Biochemist: The target is a DUF7079 domain-containing protein from Burkholderiales: MLSEADVAARLPAWCALSELFVDTEFDDAARDRMADALRATGLPVATLDRILRDEVAPVFHANVFAGNWTGWTDDEVRRLVTAHLARQDGAVARLARPLRPLLHRVRMAGFEDDWNAVKARLAVPG

The starting antibody Fv, numbered sequentially along each chain, is: VH: EVQLVQSGGGLVKPGGSLRLSCAASGITISDYFMSWVRQAPGKGLEWVSVINTKGSTNYADSVKGRFTISRDNSKNTLYLQMNSLRAEDTAVYYCARINLLLLLFFYFDYWGQGTLVTVSS VL: DIQMTQSPSSLSASVGDRVTITCRASQSLALGLNWYQQKPGKAPKLLIYAASSLQSGVPSRFSGSGSETEFTLTISSLHPDDFATYYCQQGVRPMRITFGQGTKVEIK

Folding the sequences together gives this model.
């Protein structure tokens, strides 16, 4: 379980990464904005990859098919991600753990190029 | 039985406007993603626009700002408003229903019969 | 955008032939690739969804295979009714939908 301080440190990353799953065209301006927001977090790219895989995509990928393509407020993002993390110590989540890499590949189908473009921007000093 | 019956096509001059209709029966269109797909004479399929179950929309770049997808739930009818028409918009226009699989994948499972739009001087 | 390239663009075949059409995607789709058949003057018809799932009412001579970036539609024994154009379509990003360019199957 993340502390309140850990939640506060991660919330900007959660909000930025959730935008991968909005219906709008993810153009160069959107990629630049996401890269700037993620760079400001100070988190390493490897950590951002893990946050996307384990904390953001499981929550927000379903929006592509079942949600509004208009995005979420910071409060909505905090509530949805923290609820997801609280469920990860349950029996169902533990039994499903070996499937996480496969589920991540399936969830990222069609979104990998967008994420790779943002990561390429993070590799270049701001 | 699901049916999508289209109307509203025809000949129009460049710069003109036209509204296409797609009346559904056997389903409630607000429960589904709905889409317009077009096909220019002798060419392949080109996606035009989509509306999801929450009313969010998106458009192909070639029509963005000129075309508007909408639906009237009381009439169970999908619309495509086409403004500032160009010769390149000449095509058969299909409305189609999108079905979802496991919130991971989607596909077009029902199509209207098609409506010809001709944009010519 | 997710681009899909079909191969071949056209082919000629005889009734009874095995026909194979491929679709390559510019990025991974996992299993999210669909196949449609279209005859002249008619709307497209769904054949296969999610790479290999056969739509209700489609003859079992049609099958789909593949994953990630490479997918195949196979007609095990071509019937007169199967001379048509076939399209693949990515089924993962519904807010920006793309089709392959089509493959025309003609009578030899």
């Amino acid at each position: 379980m993340l502390s309140e301080a850990d939640v506060a440190a991660r919330l900007p990353a959660w909000c930025a990464l959730s935008e991968l799953f909005v219906d709008t065209e993810f153009d160069d301006a959107a990629r630049d904005r996401m890269a700037d927001a993620l760079r400001a977090t100070g988190l390493p790219v490897a950590t951002l990859d893990r946050i996307l895989r384990d904390e953001v995509a499981p929550v927000f990928h379903a929006n592509v098919f079942a949600g509004n393509w208009t995005g979420w407020t910071d409060d909505e993002v905090r509530r949805l991600v923290t609820a997801h993390l609280a469920r990860q110590d349950g029996a169902v989540a533990r039994l499903a753990r070996p499937l996480r890499p496969l589920l991540h590949r399936v969830r990222m189908a069609g979104f990998e190029d967008d994420w790779n473009a943002v990561k390429a921007r993070l590799a270049v000093p701001g | 039985e699901v049916q999508l019956v289209q109307s509203g096509g025809g000949l129009v001059k460049p710069g003109g406007s036209l509204r296409l209709s797609c009346a559904a029966s056997g389903i409630t269109i607000s429960d589904y993603f709905m889409s317009w797909v077009r096909q220019a004479p002798g060419k392949g399929l080109e996606w035009v626009s989509v509306i999801n179950t929450k009313g969010s929309t998106n458009y192909a770049d070639s029509v963005k700002g000129r075309f508007t997808i909408s639906r009237d739930n009381s009439k169970n009818t999908l619309y495509l408003q086409m403004n500032s028409l160009r010769a390149e918009d000449t095509a058969v226009y299909y409305c189609a229903r999108i079905n979802l699989l496991l919130l991971l994948f989607f596909y077009f499972d029902y199509w209207g019969q098609g409506t010809l739009v001709t944009v010519s001087s | 955008d997710i681009q899909m390239t079909q191969s071949p663009s056209s082919l000629s075949a005889s009734v009874g032939d095995r026909v194979t059409i491929t679709c390559r995607a510019s990025q991974s789709l996992a299993l999210g690739l669909n196949w449609y058949q279209q005859k002249p003057g008619k709307a497209p018809k769904l054949l296969i969804y999610a790479a290999s799932s056969l739509q209700s009412g489609v003859p079992s001579r049609f099958s789909g295979s593949g994953s990630e970036t490479e997918f195949t539609l196979t007609i095990s024994s071509l019937h007169p009714d199967d001379f048509a154009t076939y399209y693949c379509q990515q089924g993962v990003r519904p807010m920006r939908i793309t089709f392959g360019q089509g493959t025309k199957v003609e009578i030899k």

Structural biologist: Every structure and outcome here is a computed prediction, not a laboratory measurement.

Biochemist: What happens with L103P/L104I on the heavy chain (HC) and P94I on the light chain (LC)?

Structural biologist: HC Leu103 rests on target Phe65, HC Leu104 on Val106, and LC Pro94 on Val64 and Phe65; residues without a chain label are the target's. Computed binding goes down from the start. HC Ile104 keeps Val106, but HC Pro103 only grazes His61 and Phe65, and LC Ile94 loses Val64, so thinner hydrophobic packing may be responsible.

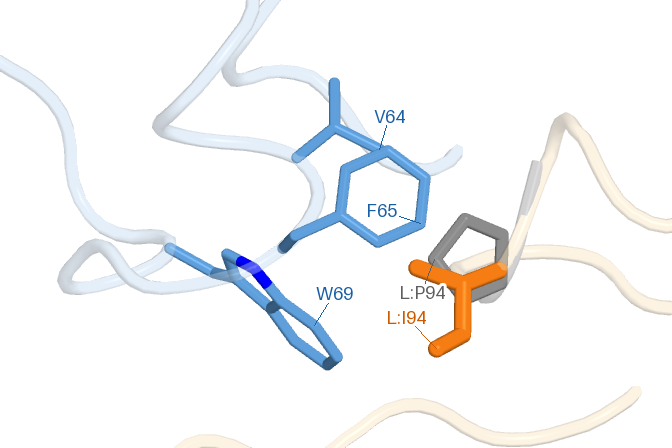
LC P94I, with the old side chain gray, the new one orange, and target Val64, Phe65 and Trp69 blue. Only one of the repeated predictions is pictured each time, with dashes for its possible hydrogen bonds; only those that persist from model to model count as bonds in the text.

Biochemist: What about LC R93G/M95S?

Structural biologist: LC Arg93 forms a salt bridge with Asp114, hydrogen-bonds to the Gly110 backbone and touches Phe111. LC Met95 contacts Val64, Trp69 and Phe111. The calculation strongly disfavors this design. No reliable binding arrangement emerges, plausibly because such small residues cannot replace those interactions.

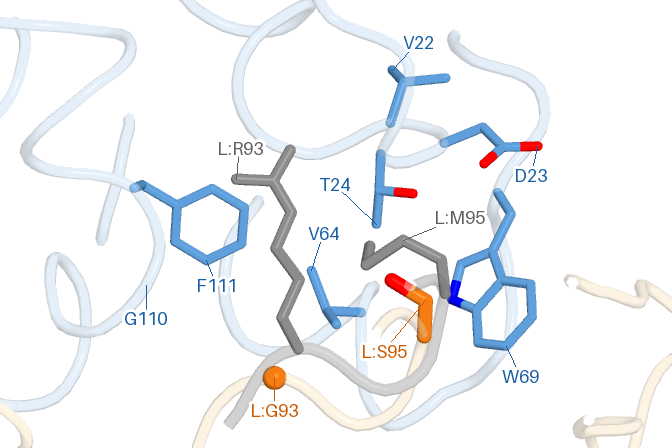
LC R93G/M95S with target Val64, Trp69, Gly110 and Phe111.

Biochemist: And HC F33M/F105L with LC S28G?

Structural biologist: HC Phe33 lies against Phe65 and Trp69, HC Phe105 meets Val106, and LC Ser28 shares a backbone hydrogen bond with Gly110. Computed binding goes up, making this the running best. HC Met33 keeps both aromatic partners, while HC Leu105 and LC Gly28 make only light contact. HC Asn58 gains Trp69 and HC Leu103 gains Ala62. The loops may settle better, though no single mutation can take credit.

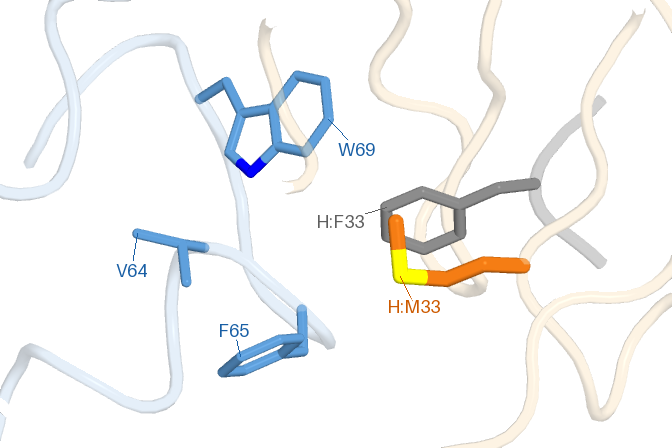
HC F33M with target Val64, Phe65 and Trp69.

Biochemist: On that background, how do HC F108L and LC P94I fare?

Structural biologist: HC Phe108 has no consistent target contact, and LC Pro94 sits against Val64 and Phe65. The pair is expected to reduce affinity. Both positions keep their contact patterns, but HC Met33 loses Trp69, HC Leu103 loses Ala62, and LC Arg96 loses a salt bridge with Glu25, suggesting an indirect cost.

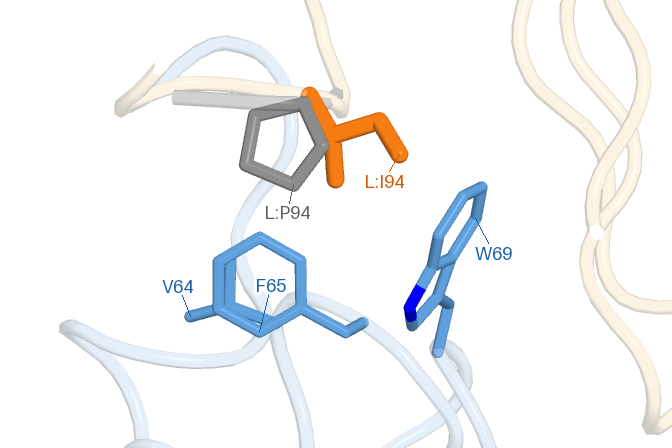
LC P94I with target Val64, Phe65 and Trp69.

Biochemist: What about HC M33R with LC G28A/L29Y?

Structural biologist: HC Met33 contacts Phe65 and Trp69, while LC Gly28 and LC Leu29 skim the surface around Arg105 and Ala109. Computed binding goes down sharply. The antibody cannot be placed with confidence. A charge in the aromatic patch could be costly, as could the added light-chain bulk.

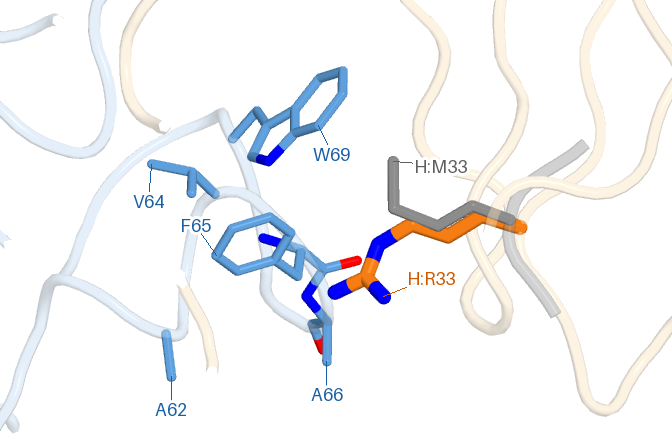
HC M33R, laid onto the earlier design's pose, with target Phe65 and Trp69.

Biochemist: And HC L103T with LC L29A?

Structural biologist: HC Leu103 rests on Ala62, and LC Leu29 brushes Arg105 and Ala109. This design is disfavored by the calculation. HC Thr103 only grazes His61, Ala62 and Phe65, LC Ala29 just reaches Ala109, and the LC Arg96 salt bridge disappears. The shorter side chains probably fit more loosely.

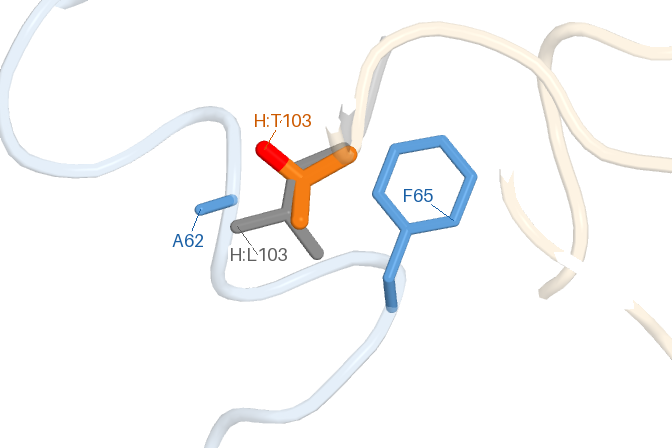
HC L103T with target Ala62 and Phe65.

Biochemist: How about HC N52S with LC L31F?

Structural biologist: HC Asn52, in CDR-H2, hydrogen-bonds to the Gly67 backbone and touches Trp69; LC Leu31 has no steady partner. These mutations are expected to enhance affinity and join the running best. HC Ser52 keeps both interactions and nestles against Gly67, while LC Phe31 brushes Leu102. HC Thr53 gains a hydrogen bond to the Ala66 backbone, although HC Asn58 loses Trp69. Serine may let the loop approach more closely, but its effect is not isolated.

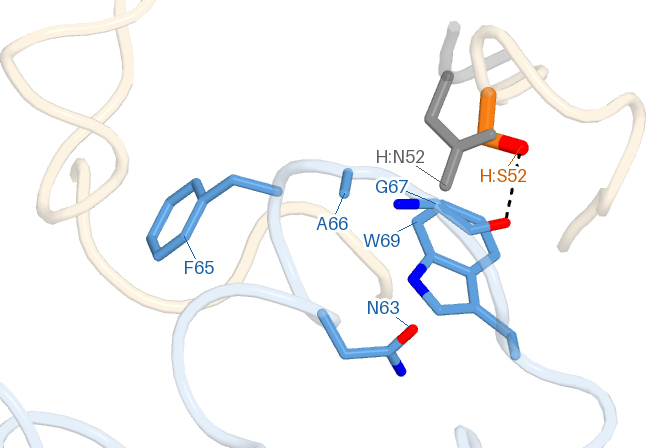
HC N52S with target Ala66, Gly67 and Trp69.

Biochemist: What do HC L104R/L105N and LC G28A do?

Structural biologist: In CDR-H3, HC Leu104 covers Val106 and HC Leu105 grazes Phe65. The LC Gly28 backbone hydrogen-bonds to Arg105. Computed binding goes far down. HC Arg104 bonds to the backbone of Val106, Arg107 and Ala109, and LC Ala28 to that of Gly110, but HC Asn105 has no steady contact. HC Met33 loses both aromatic partners and HC Val50 loses Trp69, which probably outweighs the new bonds.

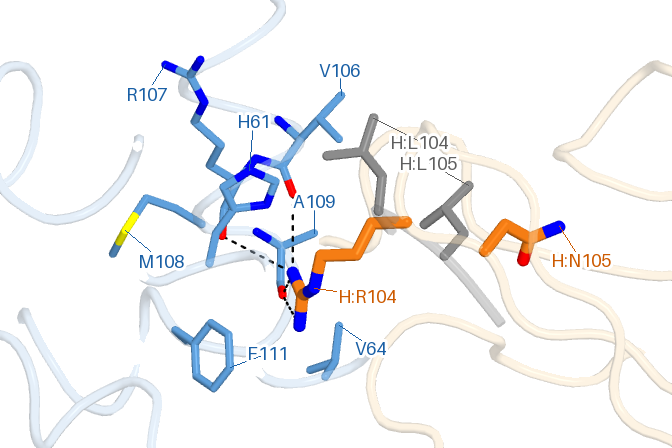
HC L104R/L105N with target Val64, Val106, Arg107, Ala109 and Phe111.

Biochemist: And HC L105F with LC P94I/M95K?

Structural biologist: HC Leu105 brushes Phe65, LC Pro94 meets Val64 and Phe65, and LC Met95 lies among Thr24, Val64, Trp69 and Phe111. A large reduction in affinity is expected. HC Phe105 reaches Val106 and LC Ile94 adds Trp69. LC Lys95 bonds to the Phe21 and Val22 backbone but leaves Val64 and Phe111, suggesting that a charge suits this largely hydrophobic site poorly.

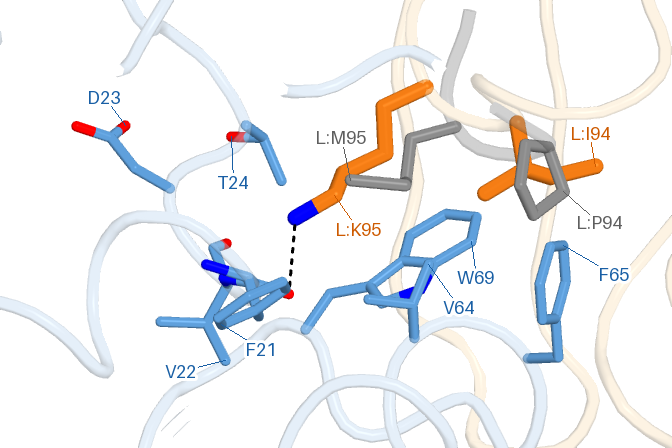
LC P94I/M95K with target Phe21, Val22, Val64, Phe65 and Trp69.

Biochemist: What about HC S56F/L100T?

Structural biologist: HC Ser56 hydrogen-bonds to the backbone at Gly67 and Trp69, and HC Leu100 leans on Phe65. The calculation heavily disfavors the pair. HC Thr100 retains Phe65, while HC Phe56 spreads over Gly67 through Thr70 without those bonds. HC Ser52 and HC Thr53 also lose theirs, so the ring may disrupt the loop's polar network.

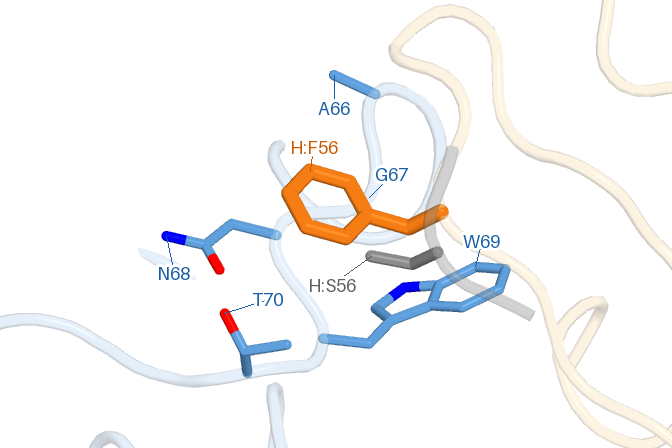
HC S56F with target Gly67, Asn68, Trp69 and Thr70.

Biochemist: How does LC L29M/V92M fare?

Structural biologist: LC Leu29 skims Arg105 and Ala109, and LC Val92 sits against Ala109 and Gly110. Computed binding goes down. Each new methionine keeps only Ala109, and LC Met95 loses Phe111. Compact valine may fit this spot better.

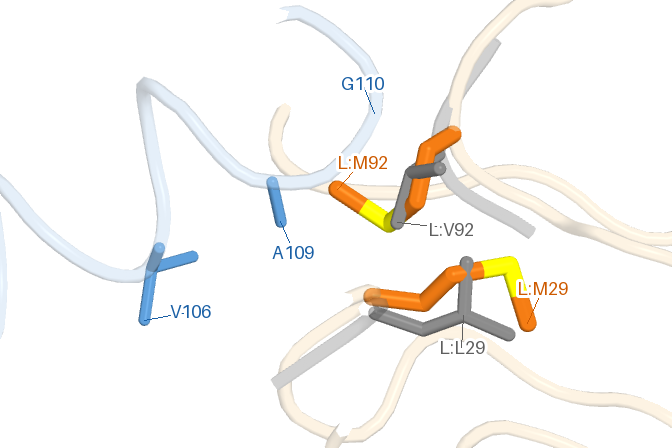
LC L29M/V92M with target Val106, Ala109 and Gly110.

Biochemist: And HC L105V with LC P94V?

Structural biologist: HC Leu105 lightly touches Phe65, while LC Pro94 contacts Val64 and Phe65. This design is expected to reduce affinity. HC Val105 still grazes Phe65, and LC Val94 trades Val64 for Trp69. The cost may lie elsewhere, since HC Ser56 loses its bond to Trp69 and HC Lys64 its salt bridge with Glu25.

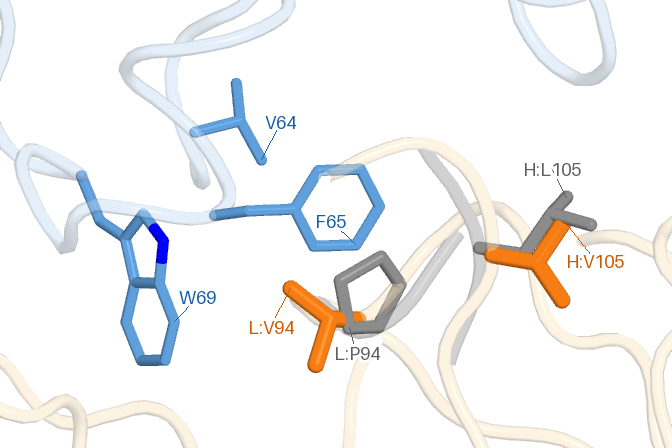
HC L105V and LC P94V with target Val64, Phe65 and Trp69.

Biochemist: What about HC S56N/F108L with LC P94I?

Structural biologist: HC Ser56 bonds to the Gly67 and Trp69 backbone, HC Phe108 has no steady partner, and LC Pro94 meets Val64 and Phe65. The calculation favors this design, which becomes the running best. HC Asn56 keeps the Gly67 bond and Trp69 packing, HC Leu108 stays unengaged, and LC Ile94 retains Phe65. HC Leu103 moves from Ala62 to Phe65, and HC Leu104 gains target Leu103. The other two mutations were disfavored together earlier, which points to HC S56N, although the background has also changed.

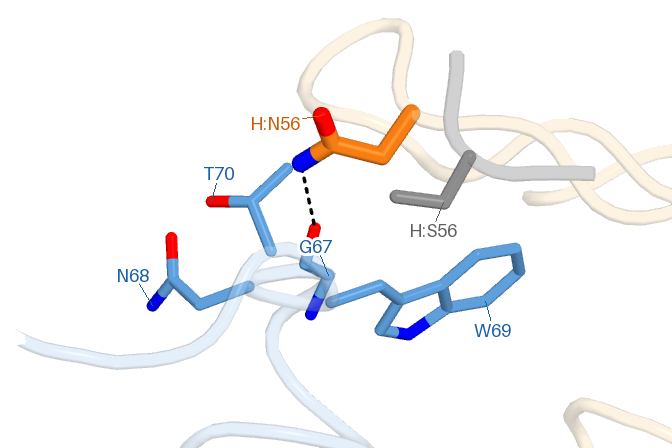
HC S56N with target Gly67, Asn68, Trp69 and Thr70.

Biochemist: And HC N56L/L103F with LC R93T?

Structural biologist: HC Asn56 bonds to Gly67, HC Leu103 rests on Phe65, and LC Arg93 engages Gly110, Phe111 and Asp114. Computed binding goes down steeply. HC Leu56 lies along Asn68 through Thr70 without the hydrogen bond, HC Phe103 touches Phe65 and Ala66, and LC Thr93 merely rests against Gly110. The added packing apparently cannot replace the lost polar interactions.

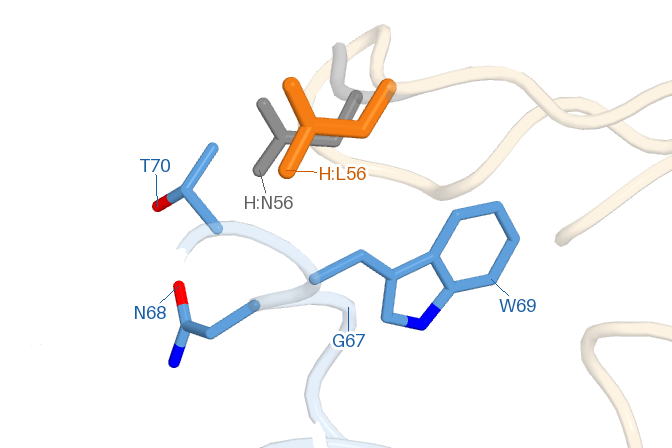
HC N56L with target Gly67, Asn68, Trp69 and Thr70.

Biochemist: Which design is best overall?

Structural biologist: The one carrying HC F33M/N52S/S56N/F105L/F108L and LC S28G/L31F/P94I, whose computed binding is far above the start's and whose interface is confidently predicted: VH: EVQLVQSGGGLVKPGGSLRLSCAASGITISDYMMSWVRQAPGKGLEWVSVISTKGNTNYADSVKGRFTISRDNSKNTLYLQMNSLRAEDTAVYYCARINLLLLLLFYLDYWGQGTLVTVSS VL: DIQMTQSPSSLSASVGDRVTITCRASQGLAFGLNWYQQKPGKAPKLLIYAASSLQSGVPSRFSGSGSETEFTLTISSLHPDDFATYYCQQGVRIMRITFGQGTKVEIK

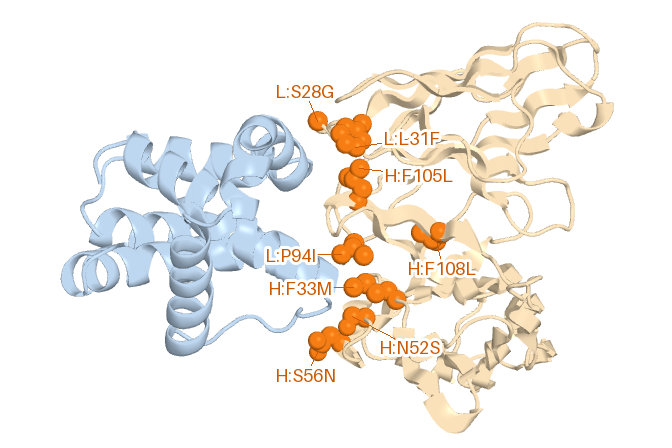
The final complex, with the target pale blue, the binder pale orange, and side chains that differ from the start as orange spheres.

Biochemist: So what does this target want from a binder?

Structural biologist: The predictions favor hydrophobic cover over Val64, Phe65 and Trp69, supplied by HC Met33, HC Val50, HC Leu100, HC Leu103, HC Phe106 and LC Met95, with HC Leu104 on Val106. They also favor compact polar side chains at HC positions 52, 53 and 56, bonding to the Ala66 and Gly67 backbone. LC Arg93 pairs with Asp114, while framework residues HC Lys64 and LC Glu68 pair with Glu25 and Arg105. LC Ile94 appears in both favored and disfavored designs, so its own value is unclear.

Because the mutations come in groups, individual effects remain inferences. Still, the predictions argue against charges at HC 33, HC 104 or LC 95, bulky hydrophobic residues at HC 56, shorter side chains at HC 103, and giving up LC Arg93.